Client: The target is a YopX protein domain-containing protein from Paenibacillus: MRGYRFRGKRLDNGEWVFGFGAFIWEDDGVKRAEIYSTCGVYDVDPETVGQYTGKKDEEKNEIFDGDKLYAPGNLDADLQYVGTVEWDDNDNRWEVASFHGRFEYIPDGCVVHGNRWDNPDLLGSEKV

The starting minibinder is: MEFDFEYDEDGRAETIAEFEGKKYRVEVLMFDEGREFNIVITAEDGREMLMAPAFDDDETEEEISEELDEDISKFIEIMAQ

Co-folded model of the target and the binder:
């Protein structure tokens, strides 16, 4: 097994945990999830469960489902929002989507700056 | 348990496993030249186990198949608890 393939936010402290498996179920209509890690099994917010895409950004950070990707502008200016990583079940591929459109792949030249859960309000250009 | 996954042209396979009198649907997507997998195991009550194993270049198809069988079986046993 190479690297951790899943993450989720722990319910007890709000911090991300990474593991090799994710268990999801309902208990009395309430969705629940666990991440199976080498250090133990952690209860996580099921809405935050996301998978490693298999790709790293330009700074060698692992790109996960829900990550927000940015790239330099035309003149080494502020980083510009490219889109948010999502899985397309119809075509079995990672896509990067924004309100302007989407890439049917994860484009090169990006860096991860935030994600859908920690940074729901990140829009436009951002400094690293 | 041993699973003989037969992958279609999109790299997908599916089977039904039985363990302790209950059925589990095992859905597999194979990609990256047979070295990466997305696996979903669904119990009769709708509980899901997600797995995403990945294998090194020096692992044979036979070794990959055996490790998949072991991992899937282990998680079905966890789901059955």
């Amino acid at each position: 097994m190479r690297g951790y393939r899943f993450r989720g936010k722990r319910l007890d402290n709000g911090e991300w945990v990474f593991g090799f498996g994710a268990f999801i179920w309902e208990d009395d209509g309430v969705k629940r999830a666990e991440i199976y890690s080498t250090c133990g099994v952690y209860d996580v917010d099921p809405e935050t469960v996301g998978q490693y895409t298999g790709k790293k950004d330009e700074e060698k950070n692992e790109i996960f489902d829900g990550d927000k990707l940015y790239a330099p502008g035309n003149l080494d200016a502020d980083l510009q929002y490219v889109g948010t990583v999502e899985w397309d079940d119809n075509d079995n591929r990672w896509e990067v989507a924004s309100f302007h459109g989407r890439f049917e792949y994860i484009p090169d030249g990006c860096v991860v700056h935030g994600n859908r859960w920690d940074n729901p309000d990140l829009l436009g250009s951002e400094k690293v | 348990m041993e699973f003989d996954f037969e992958y279609d042209e999109d790299g997908r396979a599916e089977t039904i496993a039985e363990f302790e009198g209950k059925k589990y649907r095992v859905e597999v997507l194979m990609f990256d030249e047979g070295r990466e997998f997305n696996i979903v195991i669904t119990a009769e009550d709708g509980r899901e186990m997600l797995m995403a194993p990945a294998f090194d270049d020096d692992e044979t198809e036979e070794e990959i198949s055996e490790e998949l069988d072991e991992d899937i079986s282990k998680f079905i046993e966890i789901m059955a608890q």

Where do they meet?

Consultant: Binder strand 4 pairs with the backbone of target Ala22 and Ile24. Around them, the target offers aromatic Phe6, Phe20, Phe23 and Tyr36, and polar Arg2, Arg5, Gln51 and Asn92. All structures and binding changes here are computed, not measured. Each trial edits the template, meaning the best binder so far, and is compared with it.

Client: Take Glu2 to Lys and Asn38 to Asp. Glu2 has no stable contact; Asn38 hydrogen-bonds to target Gln51. Positive, negative or null for affinity?

Consultant: Negative, the model predicts, so the template stays. No reliable pose emerges. A charged carboxylate may suit target Gln51 less than an amide, which can also donate a hydrogen bond, though either edit could be responsible.

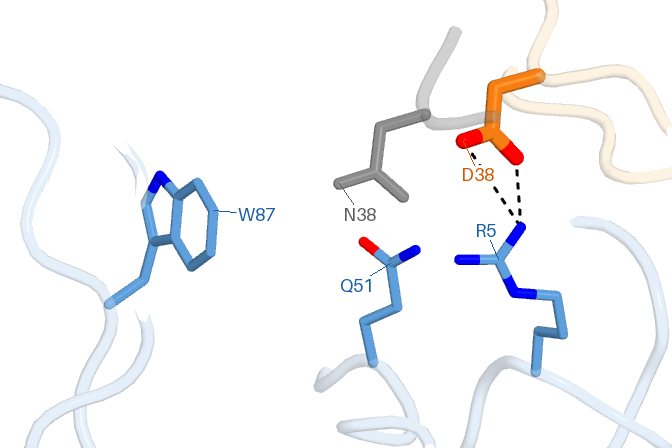
Binder Asn38 to Asp near target Arg5, Gln51 and Trp87, with the old side chain gray, the new orange and target residues blue. These views use one predicted model apiece and draw its polar contacts as dashes; the text counts only contacts that most of the models share.

Client: What happens with Glu48 to Ile and Asp71 to Glu? Glu48 pairs with target Ile24 through the backbone; helical Asp71 grazes target Met1.

Consultant: Predicted binding improves, making this the template. Ile48 keeps the pairing and Glu71 rests against target Met1, although binder Asp56 loses its salt bridge to target Arg2. Isoleucine may steady the strand, while glutamate reaches farther than aspartate.

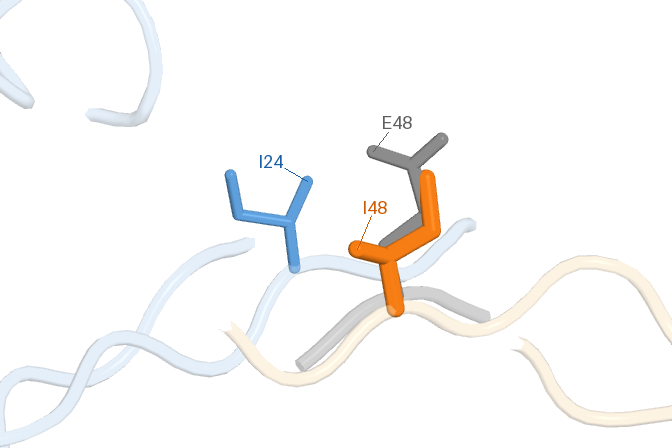
Binder Glu48 to Ile beside target Ile24.

Client: Characterise Ala52 to Tyr with Phe75 to Tyr. Loop residue Ala52 contacts target Arg5 and Phe6; helical Phe75 contacts target Phe20 and Tyr36.

Consultant: Impaired binding is predicted, and the binder's placement becomes uncertain. Tyrosine may be too bulky for alanine's space, though the added hydroxyl at 75 could also contribute.

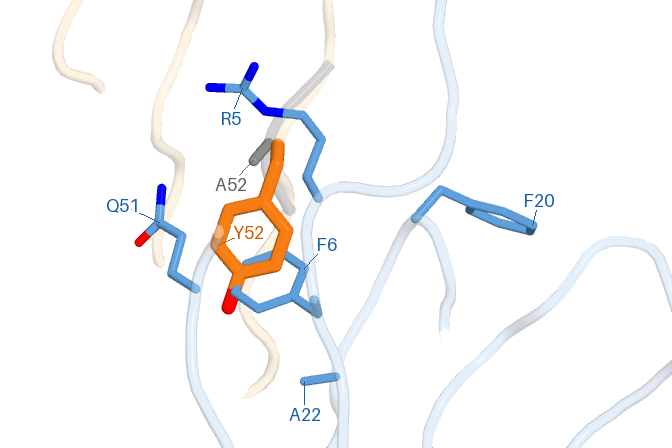
Binder Ala52 to Tyr, overlaid on the earlier pose, with target Arg5, Phe6 and Gln51.

Client: Rate Arg12 to Leu with Leu50 to Ile. Arg12, on strand 1, brushes target Asn92. Leu50, on strand 4, nestles against target Phe6, Ala22 and Ile24, pairing with the Ala22 backbone.

Consultant: Strongly negative, by prediction, with no dependable pose. Isoleucine branches closer to the backbone and may fit this hydrophobic patch poorly; position 12 also loses its polar group.

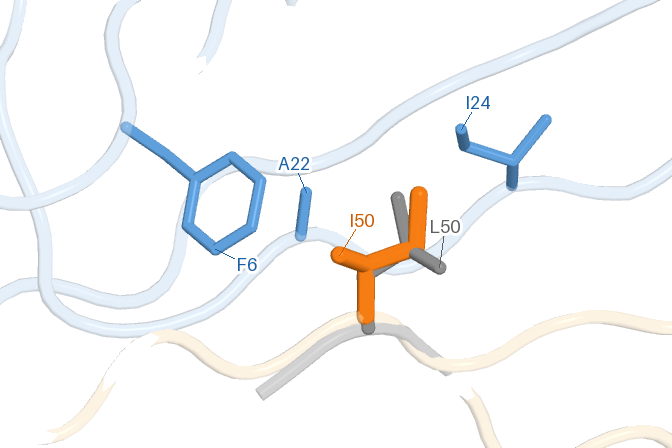
Binder Leu50 to Ile against target Phe6, Ala22 and Ile24.

Client: What if we go with Ala52 to Asp, Phe55 to Glu and Glu67 to Asp? Ala52 contacts target Arg5 and Phe6. Loop residue Phe55 leans on target Met1, which helical Glu67 grazes.

Consultant: Predicted binding gets much weaker, and the model cannot settle on an arrangement. Putting charges where nonpolar side chains sat plausibly costs too much desolvation, even near an arginine.

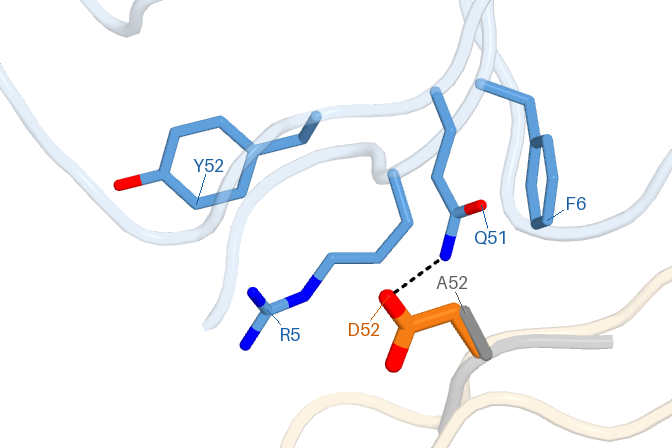
Binder Ala52 to Asp among target Arg5, Phe6, Gln51 and Tyr52.

Client: Characterise Phe31 to Ser with Glu36 to Asp. Phe31, on strand 2, has no regular partner; Glu36, on strand 3, forms salt bridges with target Arg2 and Arg5.

Consultant: Roughly unchanged binding is expected, so the template stays. Neither new residue holds a contact, suggesting those salt bridges add little overall.

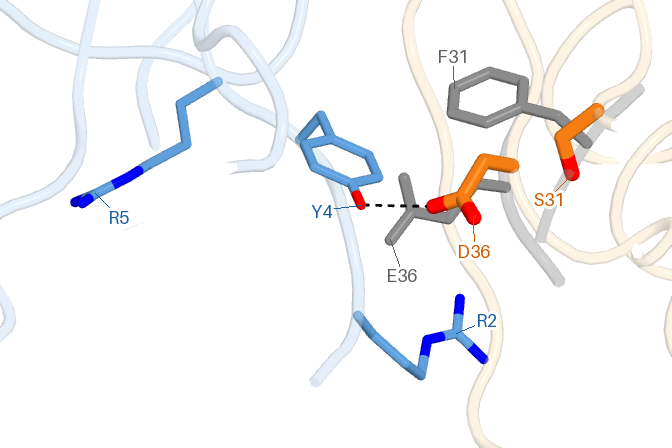
Binder Glu36 to Asp and Phe31 to Ser, with target Arg2, Tyr4 and Arg5.

Client: Rate Arg47 to Leu with Leu50 to Tyr. Arg47, on strand 4, lies against target Phe23 and Trp25; Leu50 occupies its hydrophobic patch.

Consultant: Strongly negative in the model, which gives no trustworthy pose. A large ring with a hydroxyl may not suit the patch, and leucine may not replace arginine's long reach across the aromatics.

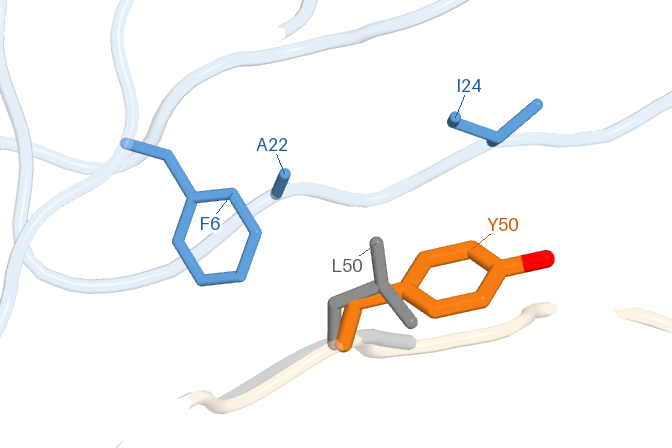
Binder Leu50 to Tyr against target Phe6, Ala22 and Ile24.

Client: What happens with Arg12 to Lys and Leu50 to Phe? Arg12 brushes target Asn92; Leu50 contacts target Phe6, Ala22 and Ile24.

Consultant: Predicted binding gets weaker, although binder Asp56 regains its bridge to target Arg2. Lys12 retains the light contact. Phe50 keeps the backbone bond to target Ala22 but packs against only Phe6 and Ile24, so a flat ring may fit less well.

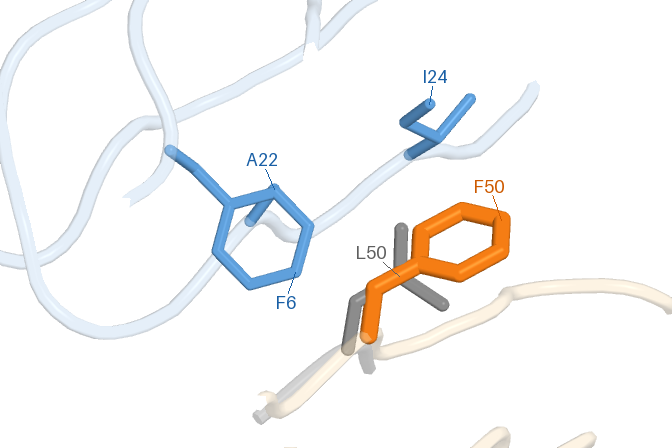
Binder Leu50 to Phe beside target Phe6, Ala22 and Ile24.

Client: Characterise Asp4 to Asn and Asp10 to Asn, both in loops, with Phe31 to Leu. None consistently touches the target.

Consultant: Improved binding is predicted, and all three enter the template. Leu31 just reaches target Asn92, while the asparagines have no lasting partners. Reduced negative charge might help, but the contacts do not explain the gain.

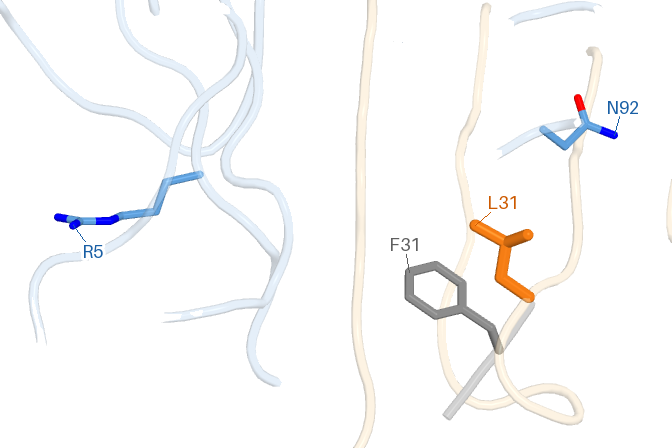
Binder Phe31 to Leu near target Arg5 and Asn92.

Client: Rate Glu36 to Lys with Glu71 to Gln. In this template, Glu36 rests on and hydrogen-bonds to target Tyr4; Glu71 contacts target Met1.

Consultant: Null, by prediction, so neither is kept. Lys36 skims target Gly54, and Gln71 stays against target Met1. Neither position appears to need a negative charge.

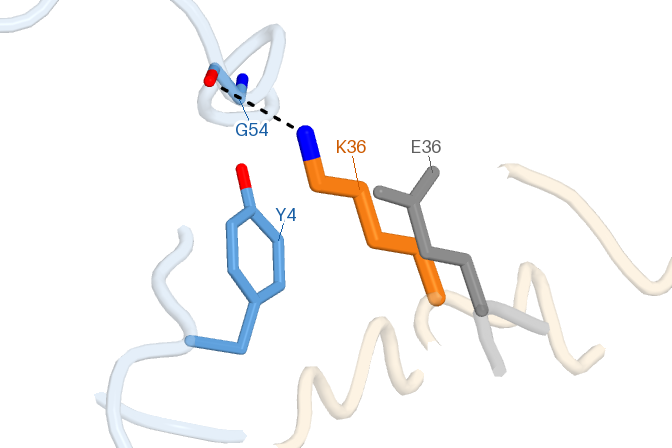
Binder Glu36 to Lys near target Tyr4 and Gly54.

Client: What happens with Glu67 to Val and Lys74 to Ala, both in the helix? Glu67 grazes target Met1; Lys74 has no persistent contact.

Consultant: Modelled binding improves, and both are carried forward. Neither new residue steadily engages the target. Binder Ala54 loses a backbone bond to target Arg2, and binder Phe55 leaves target Met1, so the contacts leave this gain unexplained.

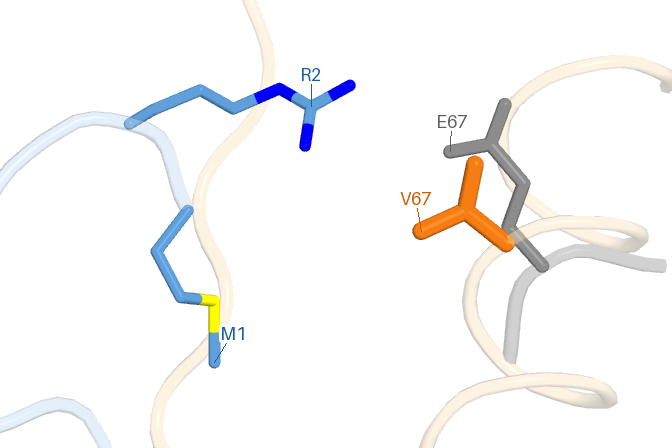
Binder Glu67 to Val near target Met1 and Arg2.

Client: Characterise Met49 to Arg with Leu50 to Glu. Met49 lies against target Phe23 and Tyr36; Leu50 covers the patch around target Phe6.

Consultant: Severely impaired binding is predicted, with no credible pose. Charging both faces of strand 4 probably spoils its hydrophobic packing.

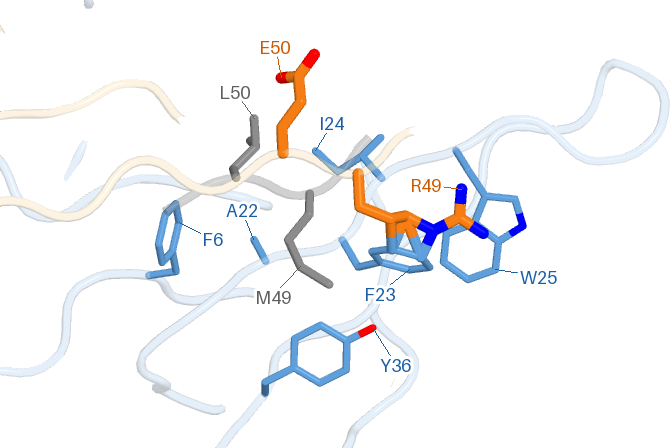
Binder Leu50 to Glu and Met49 to Arg among target Phe6, Phe23, Ile24 and Tyr36.

Client: Rate Val28 to Ser, on strand 2, with Ser65 to Lys, in the helix. Neither has a stable target contact.

Consultant: Positive, the model predicts, and this becomes the template. Both still lack partners, but binder Ala54 now meets target Arg5 and binder Val67 meets target Arg2. The benefit may be indirect, through a shift in how the loop and helix sit.

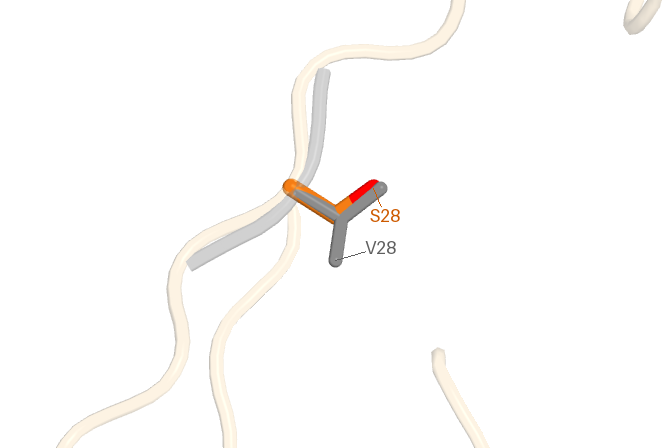
Binder Val28 to Ser, with no target residue close enough to draw.

Client: What happens with Leu31 to Arg and Met79 to Leu? Leu31 now rests on target Trp87, and helical Met79 on target Phe23.

Consultant: Expected binding gets much weaker, and the pose is unresolved. Arginine could be repelled by nearby target Arg5, or branched leucine could fit less well than flexible methionine.

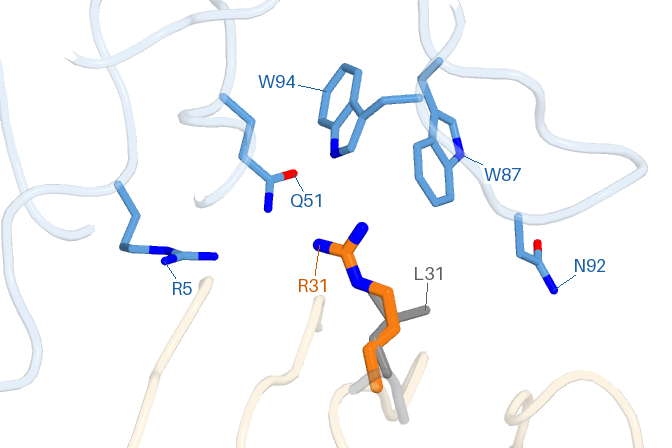
Binder Leu31 to Arg among target Arg5, Gln51, Trp87 and Asn92.

Client: Characterise Arg12 to Lys, Pro53 to Ile and Glu59 to Thr. Arg12 now hydrogen-bonds to target Asn92 and the Asp89 backbone. In the binder's loop, Pro53 contacts target Arg2 and Glu59 forms a salt bridge with it.

Consultant: Greatly impaired binding is predicted. Lys12 merely brushes its partners, Ile53 moves to target Met1, and Thr59 loses the bridge. Binder Ala52 loses its hydrogen bond to target Arg5, while binder Ala54 and Phe55 lose their packing. The loop seems to be unseated, though the three effects cannot be separated.

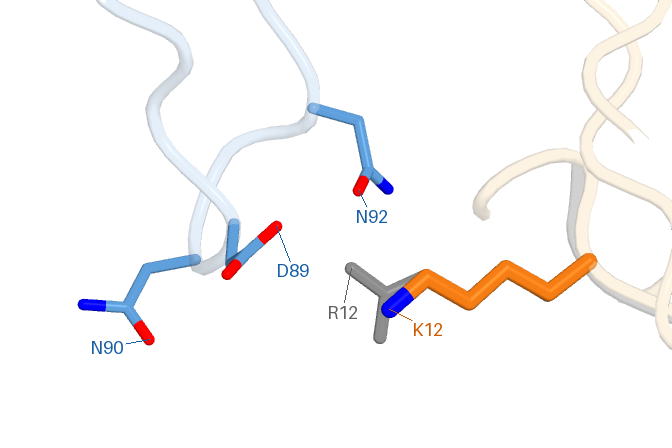
Binder Arg12 to Lys near target Asp89, Asn90 and Asn92.

Client: Rate Leu29 to Val with Leu50 to Trp. Leu29, on strand 2, contacts target Trp87 and Asn92; Leu50 sits in its usual patch.

Consultant: Strongly negative, as modelled. Val29 loses its contacts, and Trp50 keeps the backbone pairing but packs against target Phe6 alone. Binder Ala52 gains a backbone bond to target Phe20, yet other contacts with target Arg5, Gln51 and Asn92 disappear. Valine is probably too short and tryptophan too large.

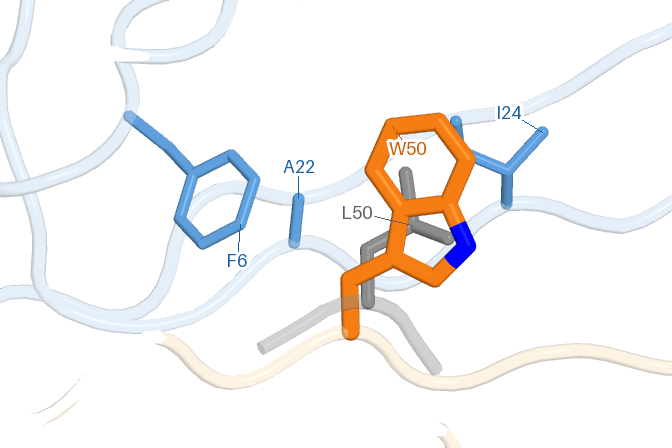
Binder Leu50 to Trp beside target Phe6, Ala22 and Ile24.

Client: What happens with Arg12 to Gln and Ile48 to Ala? Arg12 bonds to target Asp89 and Asn92; Ile48 pairs with target Ile24.

Consultant: Computed binding gets weaker. Gln12 only grazes target Asn92, while Ala48 keeps the pairing. The binder trades packing on target Arg2 and Arg5 for backbone bonds to Arg2 and contact with Met1. Arginine's lost hydrogen bonds or alanine's lower strand preference could be responsible.

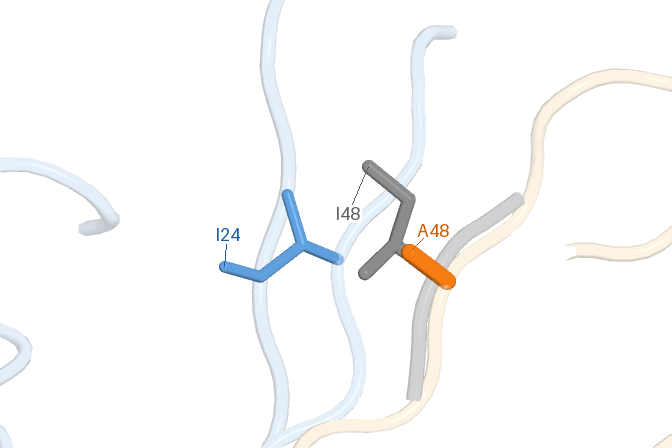
Binder Ile48 to Ala beside target Ile24.

Client: Characterise Ile48 to Leu with Leu50 to Phe. These pair with target Ile24 and Ala22 respectively, and Leu50 fills the hydrophobic patch.

Consultant: Greatly impaired binding is expected. Both positions keep their contacts, but binder Ala54 leaves target Arg5, and binder Phe55 and Val67 leave target Arg2. Altered shapes on the strand may shift the neighbouring loop and helix.

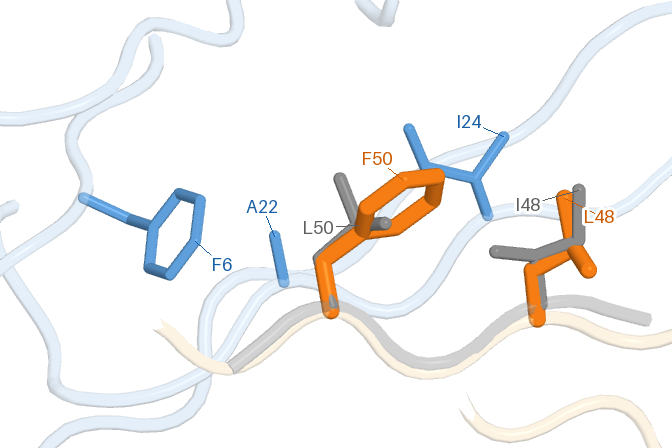
Binder Leu50 to Phe and Ile48 to Leu, with target Phe6, Ala22 and Ile24.

Client: Rate Ala54 to Ser with Glu59 to Lys. Ala54 rests on target Arg5; Glu59 bridges to target Arg2.

Consultant: Strongly negative, by prediction. Ser54 only skims target Met1, Arg2 and Arg5, Lys59 has no steady partner, and binder Phe55 and Val67 lose target Arg2. Reversing the charge beside that arginine plausibly pushes the loop away.

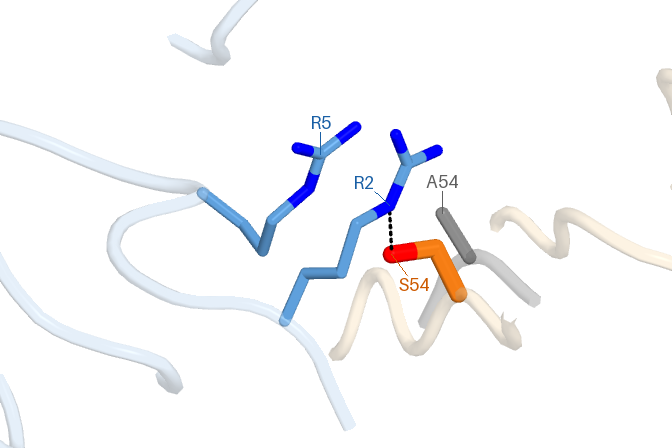
Binder Ala54 to Ser near target Arg2 and Arg5.

Client: Which design comes out best?

Consultant: The template carrying Asp4 to Asn, Asp10 to Asn, Val28 to Ser, Phe31 to Leu, Glu48 to Ile, Ser65 to Lys, Glu67 to Val, Asp71 to Glu and Lys74 to Ala. Its predicted binding is far better than the start's, with a confidently modelled interface. Its sequence is: MEFNFEYDENGRAETIAEFEGKKYRVESLMLDEGREFNIVITAEDGRIMLMAPAFDDDETEEEIKEVLDEEISAFIEIMAQ

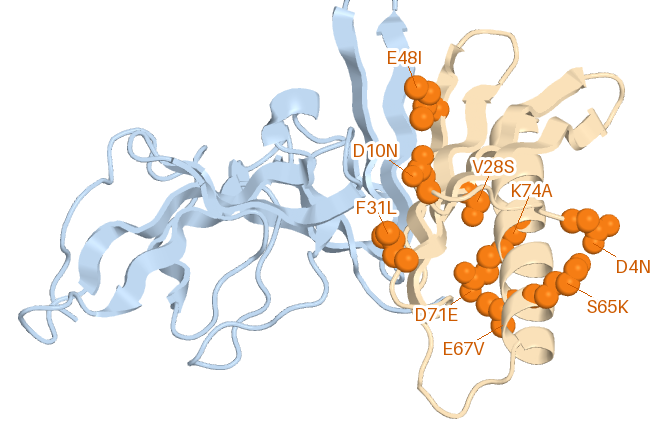
The final complex, with the target pale blue, the binder pale orange and side chains differing from the start as orange spheres.

Client: So what does this target want from a binder?

Consultant: The predictions favor a strand paired with target Ala22 and Ile24, with strand-forming isoleucine at binder position 48 and leucine at 50. Every replacement of Leu50 fares worse, though always alongside another edit. Binder Arg47, Met49, Phe75, Ile78 and Met79 supply long or hydrophobic side chains over target Phe20, Phe23, Trp25 and Tyr36, while binder Leu29 and Leu31 cover target Trp87.

Around that core, they favor binder Arg12 bonding to target Asp89 and Asn92, and neutral Asn38 bonding to target Gln51. The binder's loop does best with compact Ala52, Pro53 and Ala54, nonpolar Phe55 and acidic Glu59 against target Arg2 and Arg5. Binder positions 36 and 71 look tolerant, and residues outside the interface can matter. The predictions argue against bulk or charge at binder positions 50 and 52, shortening 12 or 29, and positive charge at 31, 49 or 59, each an inference from edits made in combination.